# Side-chain substitutions in a minibinder against an RNA pyrophosphohydrolase

The target is an RNA pyrophosphohydrolase from Rhodobacterales, and the sequence used may be a single domain of the protein. Its binding site combines largely hydrophobic strands with neighboring loops and one face of a helix.

Target sequence: MIRRVGEPPLKSQSYRLRPGVYAILPLKRRVLLTAQTNGALEFQLPGGGVDPGETSLQALYREVREEIGWSIARPRRLGAFRRFVHMPEYDMWAEKLCHVYVATPVRQICDPIEPDHITMVMHPDEAAQMLGNVGDQMFVKQHYGIL

The binder is a 77-residue protein of three helices, with this starting sequence: GRKLTAKEKKDERATLNKYLSVYETALNVFKGKVSDTKLSLLLAHIISEMSKKERKKFKALVKKARNKVKRMLKALD

Backbone model:
């Protein structure tokens, strides 16, 4: 059973399933993140939705390259969480199924492709506080042994 | 798109003001104006550890986003 985080689903709403993949990317004593500036200023684990025809790992490699410009190696799935959100810009209610990986960042091979994202590096204690959703926070805390 | 109701405008304004507050906190940190709020202190620590290139890029994106939010708020009037 995959843990729900955040607000419970509304009984009156139909939610569209949106699978996604996200990575904890340790870099020495810090972690690579992305900051999104389209709407709220939100700090996120690099990742995003799995496109039609992609495997989860294909999506993970693509999303990390697009959002922070890094290549990665040795992804290992840590688990998943789900959240129920309203996406008014798409007139949609979504069940986001978030698969969380840990992977090794190899090198930054380009600038981020996504126009409203900026690559961030911060200490895991700071990431655990600044990450925009509780699921990302939970996995970072668990990976780094933060209480 | 469709015309927003009065309730929808009120809700959108509240959301946009929340976004604006966060962006202004970040810009104040760039000006050396750090408050004792959790957000301000965390942003100050994060920004202080950025390279010059990273600070320039982050500041520029935050300014762009702040200005977009201000325009969206004005459009609700």
């Amino acid at each position: 059973m995959i843990r729900r985080v955040g607000e419970p689903p509304l009984k009156s709403q139909s939610y569209r399933l949106r699978p996604g993949v996200y990575a904890i990317l340790p870099l020495k004593r810090r972690v690579l993140l992305t900051a999104q500036t389209n709407g709220a200023l939100e700090f996120q684990l690099p990742g995003g939705g799995v496109d039609p025809g992609e495997t989860s790992l294909q999506a993970l490699y693509r999303e990390v390259r697009e959002e922070i410009g890094w290549s990665i190696a040795r992804p290992r799935r840590l688990g998943a969480f789900r959240r129920f959100v309203h996406m008014p810009e798409y007139d949609m209610w979504a069940e986001k199924l978030c698969h969380v990986y840990v992977a090794t960042p190899v090198r930054q091979i380009c600038d981020p492709i996504e126009p409203d994202h900026i690559t961030m590096v911060m200490h895991p204690d700071e990431a655990a506080q600044m990450l925009g959703n509780v699921g990302d926070q939970m996995f970072v805390k668990q990976h780094y042994g933060i209480l | 798109g469709r015309k927003l109701t009065a309730k929808e405008k009120k809700d959108e304004r509240a959301t946009l003001n929340k976004y604006l507050s966060v962006y202004e906190t970040a810009l104040n940190v760039f000006k050396g104006k750090v408050s004792d709020t959790k957000l301000s202190l965390l942003l100050a620590h994060i920004i202080s550890e950025m390279s010059k290139k990273e600070r320039k890029k982050f500041k520029a994106l935050v300014k762009k986003a702040r200005n977009k939010v201000k325009r969206m708020l004005k459009a609700l009037d």

All structures and binding outcomes described here are computed, and none has been measured experimentally. Each mutant is made from the running best and compared with it. Residues belong to the binder unless identified as the target's.

## The target's loops and helix

The first mutant combines Tyr19→Gln with Lys63→Gln, and computed binding goes down. Tyr19, on helix 1, lies against the target's loop residues Gly39 and Ala40, whereas Lys63, on helix 3, has no lasting contact. The mutant cannot be placed reliably on the target, so loss of the ring's packing is only a plausible explanation.

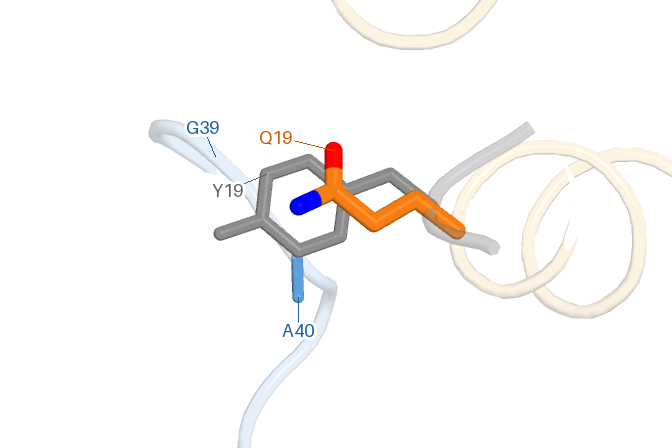
Tyr19→Gln beside target Gly39 and Ala40, with the old side chain in gray, the new one in orange and target residues in blue. Throughout, dashed lines are the polar contacts of just the one model drawn; some don't hold up in repeat predictions, and the text doesn't count them.

Leu42→Ile with Met72→Lys gives a large predicted gain, and both are carried forward. On helix 2, Ile42 keeps leucine's contacts with target Gln129 and Met130 and also reaches target Glu126. Elsewhere, Phe58 gains contact with target Met120, while Ile46 loses target Met130. Position 72, on helix 3, makes no persistent contact as either residue. Repacking may contribute, as may a lysine better suited to solvent, but the effects cannot be separated.

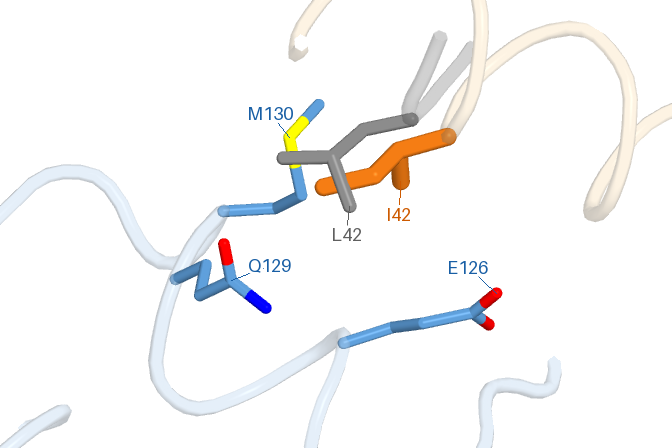
Leu42→Ile with target Glu126, Gln129 and Met130.

With Lys68→Arg alone, predicted affinity increases, and the mutant becomes the running best. The lysine, on helix 3, only grazes target Asn38. Arginine hydrogen-bonds to the backbone of target Thr37 and Asn38 and forms a salt bridge with target Asp116, which now pairs with Lys64 too. The broad, charged guanidinium group probably helps by engaging both target loops at once.

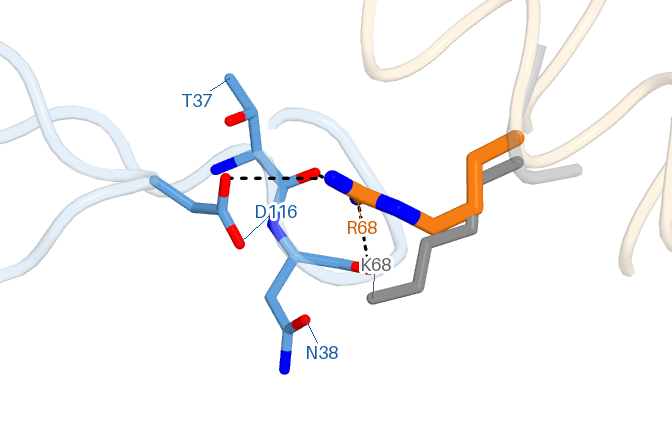
Lys68→Arg with target Thr37, Asn38 and Asp116.

The helix 3 pair Glu54→Ser and Ala65→Gly is computed to be favorable and is retained. Before and after, position 54 only brushes target Ile118, and position 65 target Thr37. The new contacts arise elsewhere: Leu43 meets target Met130, and the backbone of Leu61 hydrogen-bonds to target Thr37. Smaller residues may let the helix settle closer, although neither substitution is tested alone.

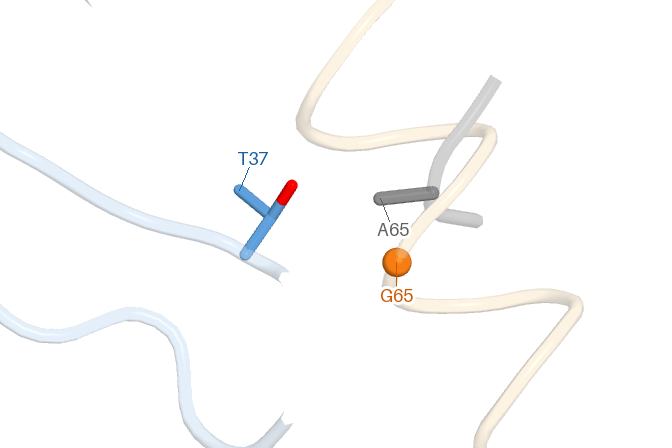
Ala65→Gly beside target Thr37.

## Helix 1 and the target loop from Thr37 to Leu41

Combining Tyr23→Thr with Val69→Ser produces a large predicted loss. Tyr23 hydrogen-bonds to the backbone of target Thr37, Gly39, Ala40 and Leu41 while packing against the same loop. Thr23 holds none of these contacts, Ser69 loses valine's faint touch on target Gly39, and the binder sits differently on the target.

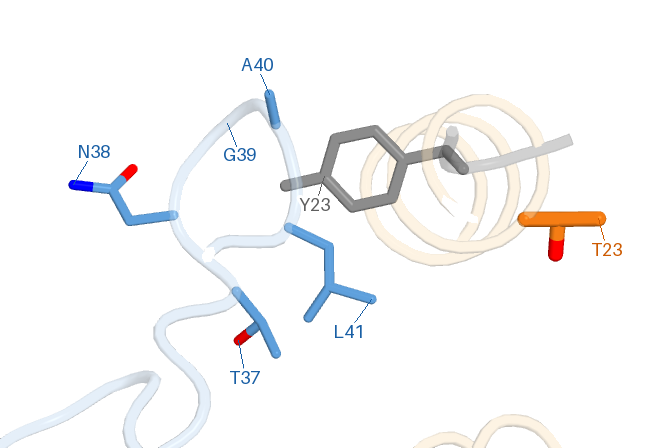
Tyr23→Thr, from the double mutant, with the target loop from Thr37 to Leu41.

Tyr19→Phe makes the design less likely to bind, by the model. The substitution removes only a hydroxyl, and the ring still rests on target Gly39 and Ala40, so local contacts do not explain the result. A subtle shift may be responsible, since Arg68 loses its salt bridge and Leu61 its backbone hydrogen bond, while Phe58 replaces Leu43 against target Phe43.

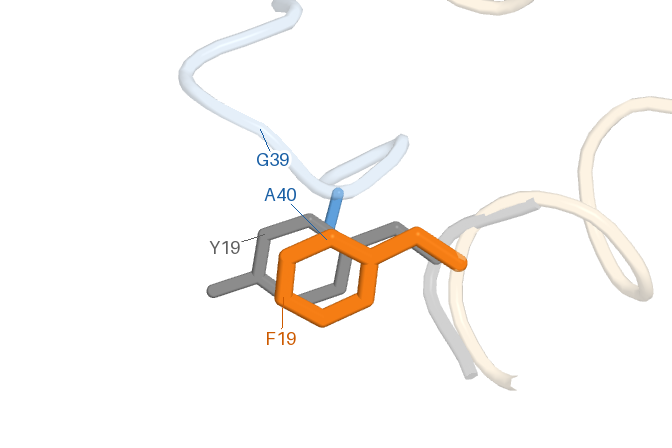
Tyr19→Phe beside target Gly39 and Ala40.

When Tyr23→Thr is made alone, computed binding goes down sharply. Threonine retains only a glancing contact with target Leu41, and Tyr19 loses its packing against target Gly39. This substitution therefore suffices for a large predicted loss without any change at position 69. Threonine also has a hydroxyl, but is presumably too short to deliver it to the loop backbone or to replace the ring's packing.

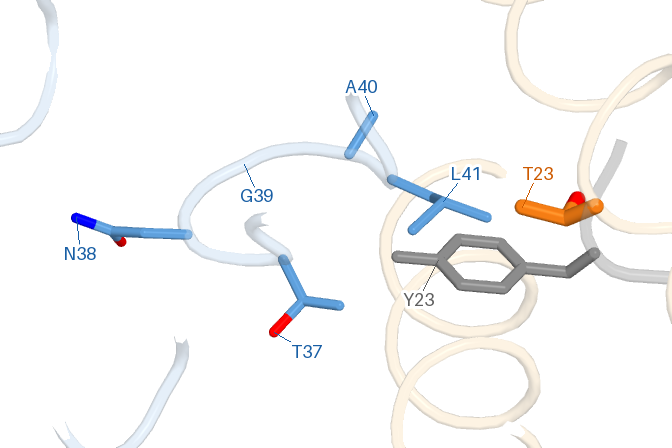
Tyr23→Thr, as a single substitution, with the target loop from Thr37 to Leu41.

## Helices 2 and 3 across the target's helix and strands

Lys38→Asp together with Leu61→Arg is computed to be unfavorable. Lys38 hydrogen-bonds to and packs against target Gln129, which the shorter aspartate scarcely reaches. Arg61 stays on target Ile118 but lacks leucine's packing with target Asp116 and its backbone hydrogen bond to target Thr37. Either change could account for the result.

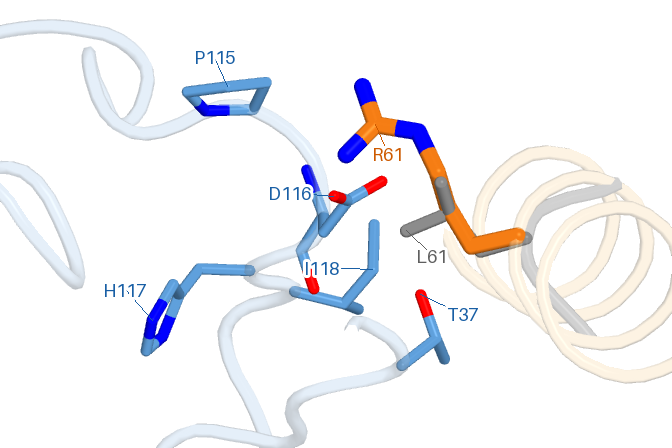
Leu61→Arg with target Thr37, Asp116, His117 and Ile118.

Predicted affinity decreases for His45→Ile with Lys64→Asn. Isoleucine cannot reproduce histidine's hydrogen bond to target Glu126, and neutral Asn64 gives up the salt bridge to target Asp116. Glu49 also comes close to the like charge of target Glu126. Both acidic target residues thus lose a polar partner, which is a likely cost.

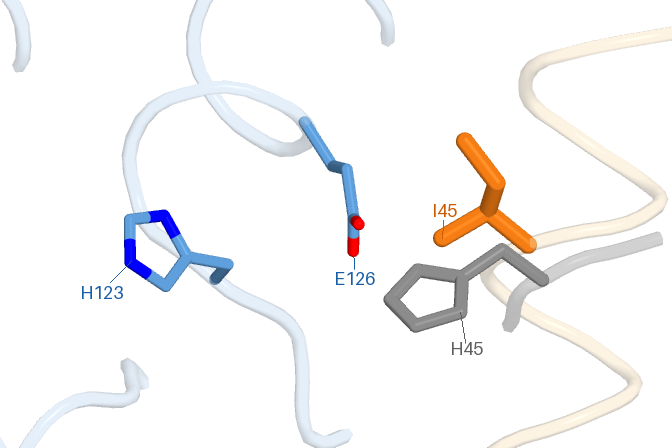
His45→Ile with target His123 and Glu126.

The mutant carrying Leu39→Asn and Val69→Ala shows a predicted loss. Leu39 lies against target Met130, a hydrophobic pairing that polar asparagine hardly maintains, and Ala69 loses the marginal contact with target Gly39. Poorer cover of the methionine is a reasonable explanation, though the pair does not isolate it.

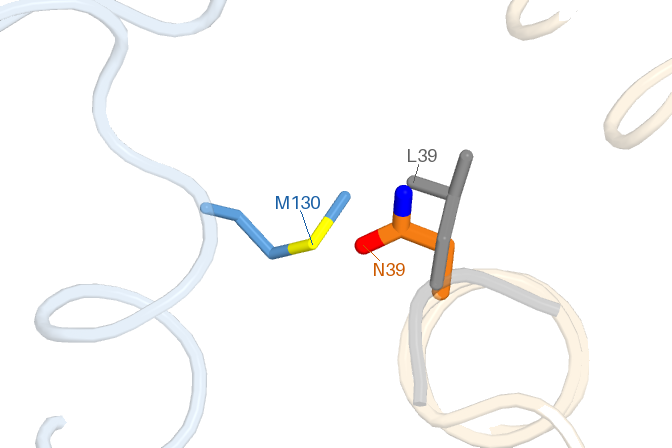
Leu39→Asn beside target Met130.

With Ile46→Ser and Leu61→Thr, computed binding goes down. Ile46 packs against target Met122, whereas serine only skims that residue and its neighbors. Thr61 contacts target Thr37 and Ile118 but lacks the backbone hydrogen bond, and Phe58 parts from target Leu41. New polar links, from Glu49 to target His123 and from Lys57 to target Asp111, apparently do not compensate for the reduced hydrophobic packing.

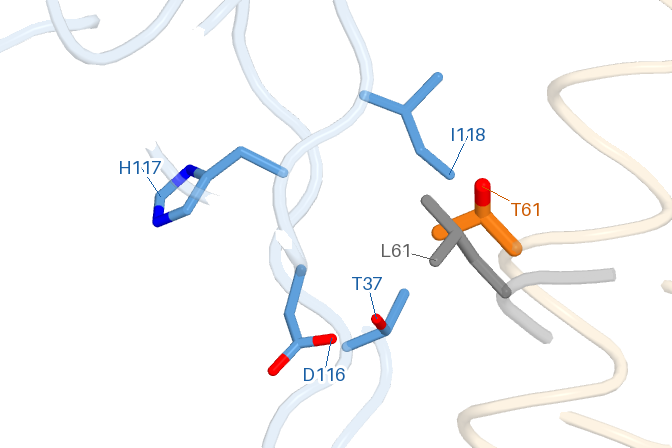
Leu61→Thr with target Thr37, Asp116, His117 and Ile118.

## Helix 3 around target Ile118

Lys57→Trp leaves the design less likely to bind, by the model. Both side chains rest on target Ile118, but with tryptophan present Phe58 trades that residue for target Phe43, and Tyr23 loses its hydrogen bond to target Thr37. The bulky indole may unsettle the surrounding fit, even though Leu61 gains contact with target Ala35 and Gln36.

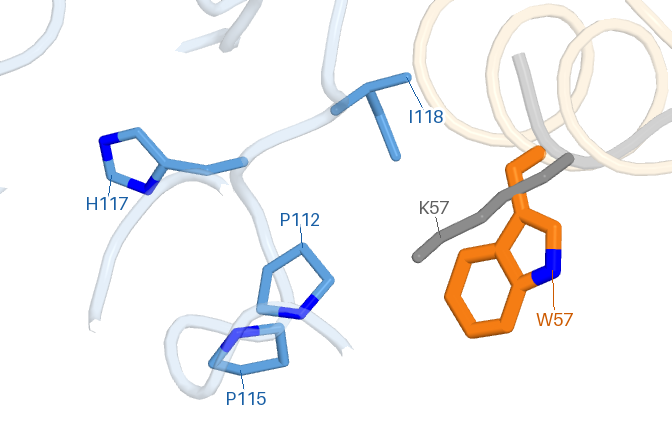
Lys57→Trp with target Pro112, Pro115, His117 and Ile118.

Val62→Phe is computed to be strongly unfavorable. Valine makes only light contact with target Thr37 and Leu41, and phenylalanine packs against both. However, Tyr23 loses its hydrogen bond to target Ala40, and Leu43 separates from target Phe43 and Met130. The ring probably acts as a wedge, adding local contact at the expense of the wider interface.

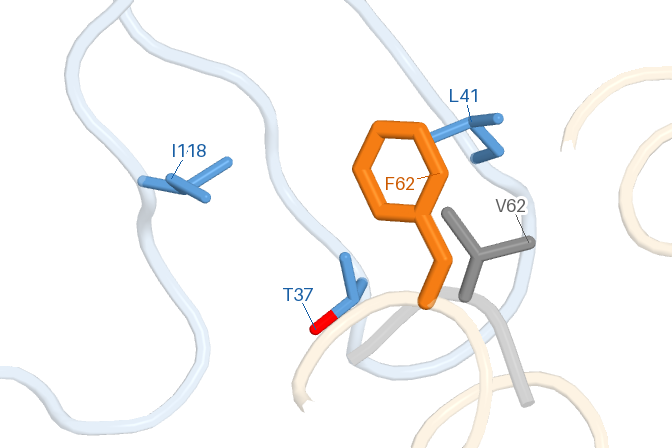
Val62→Phe with target Thr37, Leu41 and Ile118.

For Phe58→Leu, predicted affinity decreases greatly. Phenylalanine spans target Leu41, Ile118 and Met120, of which leucine reaches only Ile118. Hydrophobic character alone seems insufficient here, as the breadth of the ring appears necessary to cover loop and strand together.

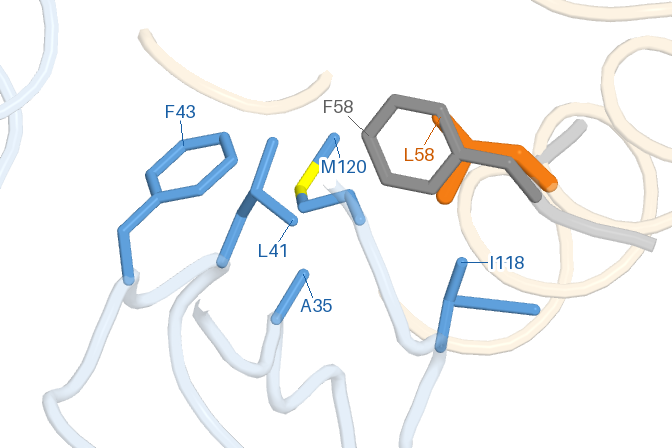
Phe58→Leu with target Ala35, Leu41, Phe43, Ile118 and Met120.

## Helix 2 along the target helix

Ile42→Leu with His45→Ser leaves computed binding about the same, and the running best stands. Leu42 contacts target Glu126, Gln129 and Met130 as isoleucine does, and Ile46 regains target Met130. Ser45 loses histidine's packing but preserves the hydrogen bond to target Glu126, which Ile45 could not. The tolerance of leucine here cautions against crediting the earlier large predicted gain to Ile42 alone.

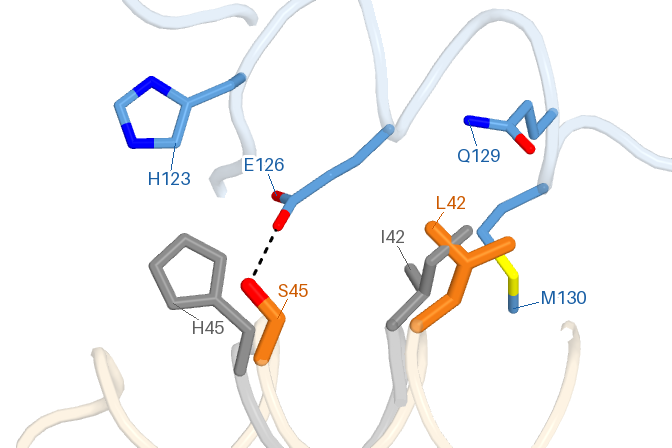
Ile42→Leu and His45→Ser with target His123, Glu126, Gln129 and Met130.

Leu39→Ile is essentially neutral for predicted affinity and is not kept. Isoleucine makes only slight contact with target Met130, where leucine packs against it. Since Asn39 loosens this contact too, that mutant's predicted loss may owe more to polarity or to the accompanying Val69→Ala.

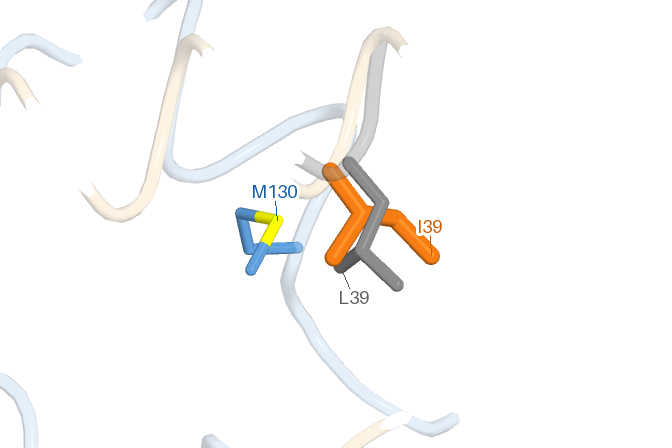
Leu39→Ile beside target Met130.

## The interface as a whole

The best design overall carries Leu42→Ile, Glu54→Ser, Ala65→Gly, Lys68→Arg and Met72→Lys, and shows a large predicted gain over the start, with a confidently modelled interface.

Final sequence: GRKLTAKEKKDERATLNKYLSVYETALNVFKGKVSDTKLSLILAHIISEMSKKSRKKFKALVKKGRNRVKRKLKALD

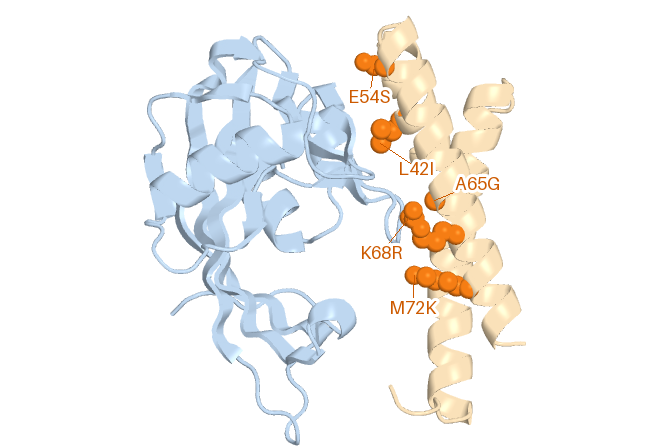
The final complex, with the target in pale blue, the binder in pale orange and side chains that differ from the start as orange spheres.

The predictions favor an interface built on aromatic anchors: Tyr23 bonding to the backbone of the target's Thr37 to Leu41 loop, and Phe58 spanning target Leu41, Ile118 and Met120. They also prefer tyrosine to phenylalanine at position 19, and arginine to lysine at 68, where it links target Thr37 and Asp116. With less certainty, because the evidence comes mostly from paired substitutions, they favor aliphatic side chains at 39, 42, 46 and 61, lysines at 38 and 64, and a hydrogen-bonding partner for target Glu126 at 45.

Small residues at 54 and 65 are favored as a pair. The changes to avoid, by these predictions, are shortening the aromatic anchors, removing polar partners from the target's acidic residues, and placing bulky rings at 57 or 62, where extra size appears to disturb contacts elsewhere.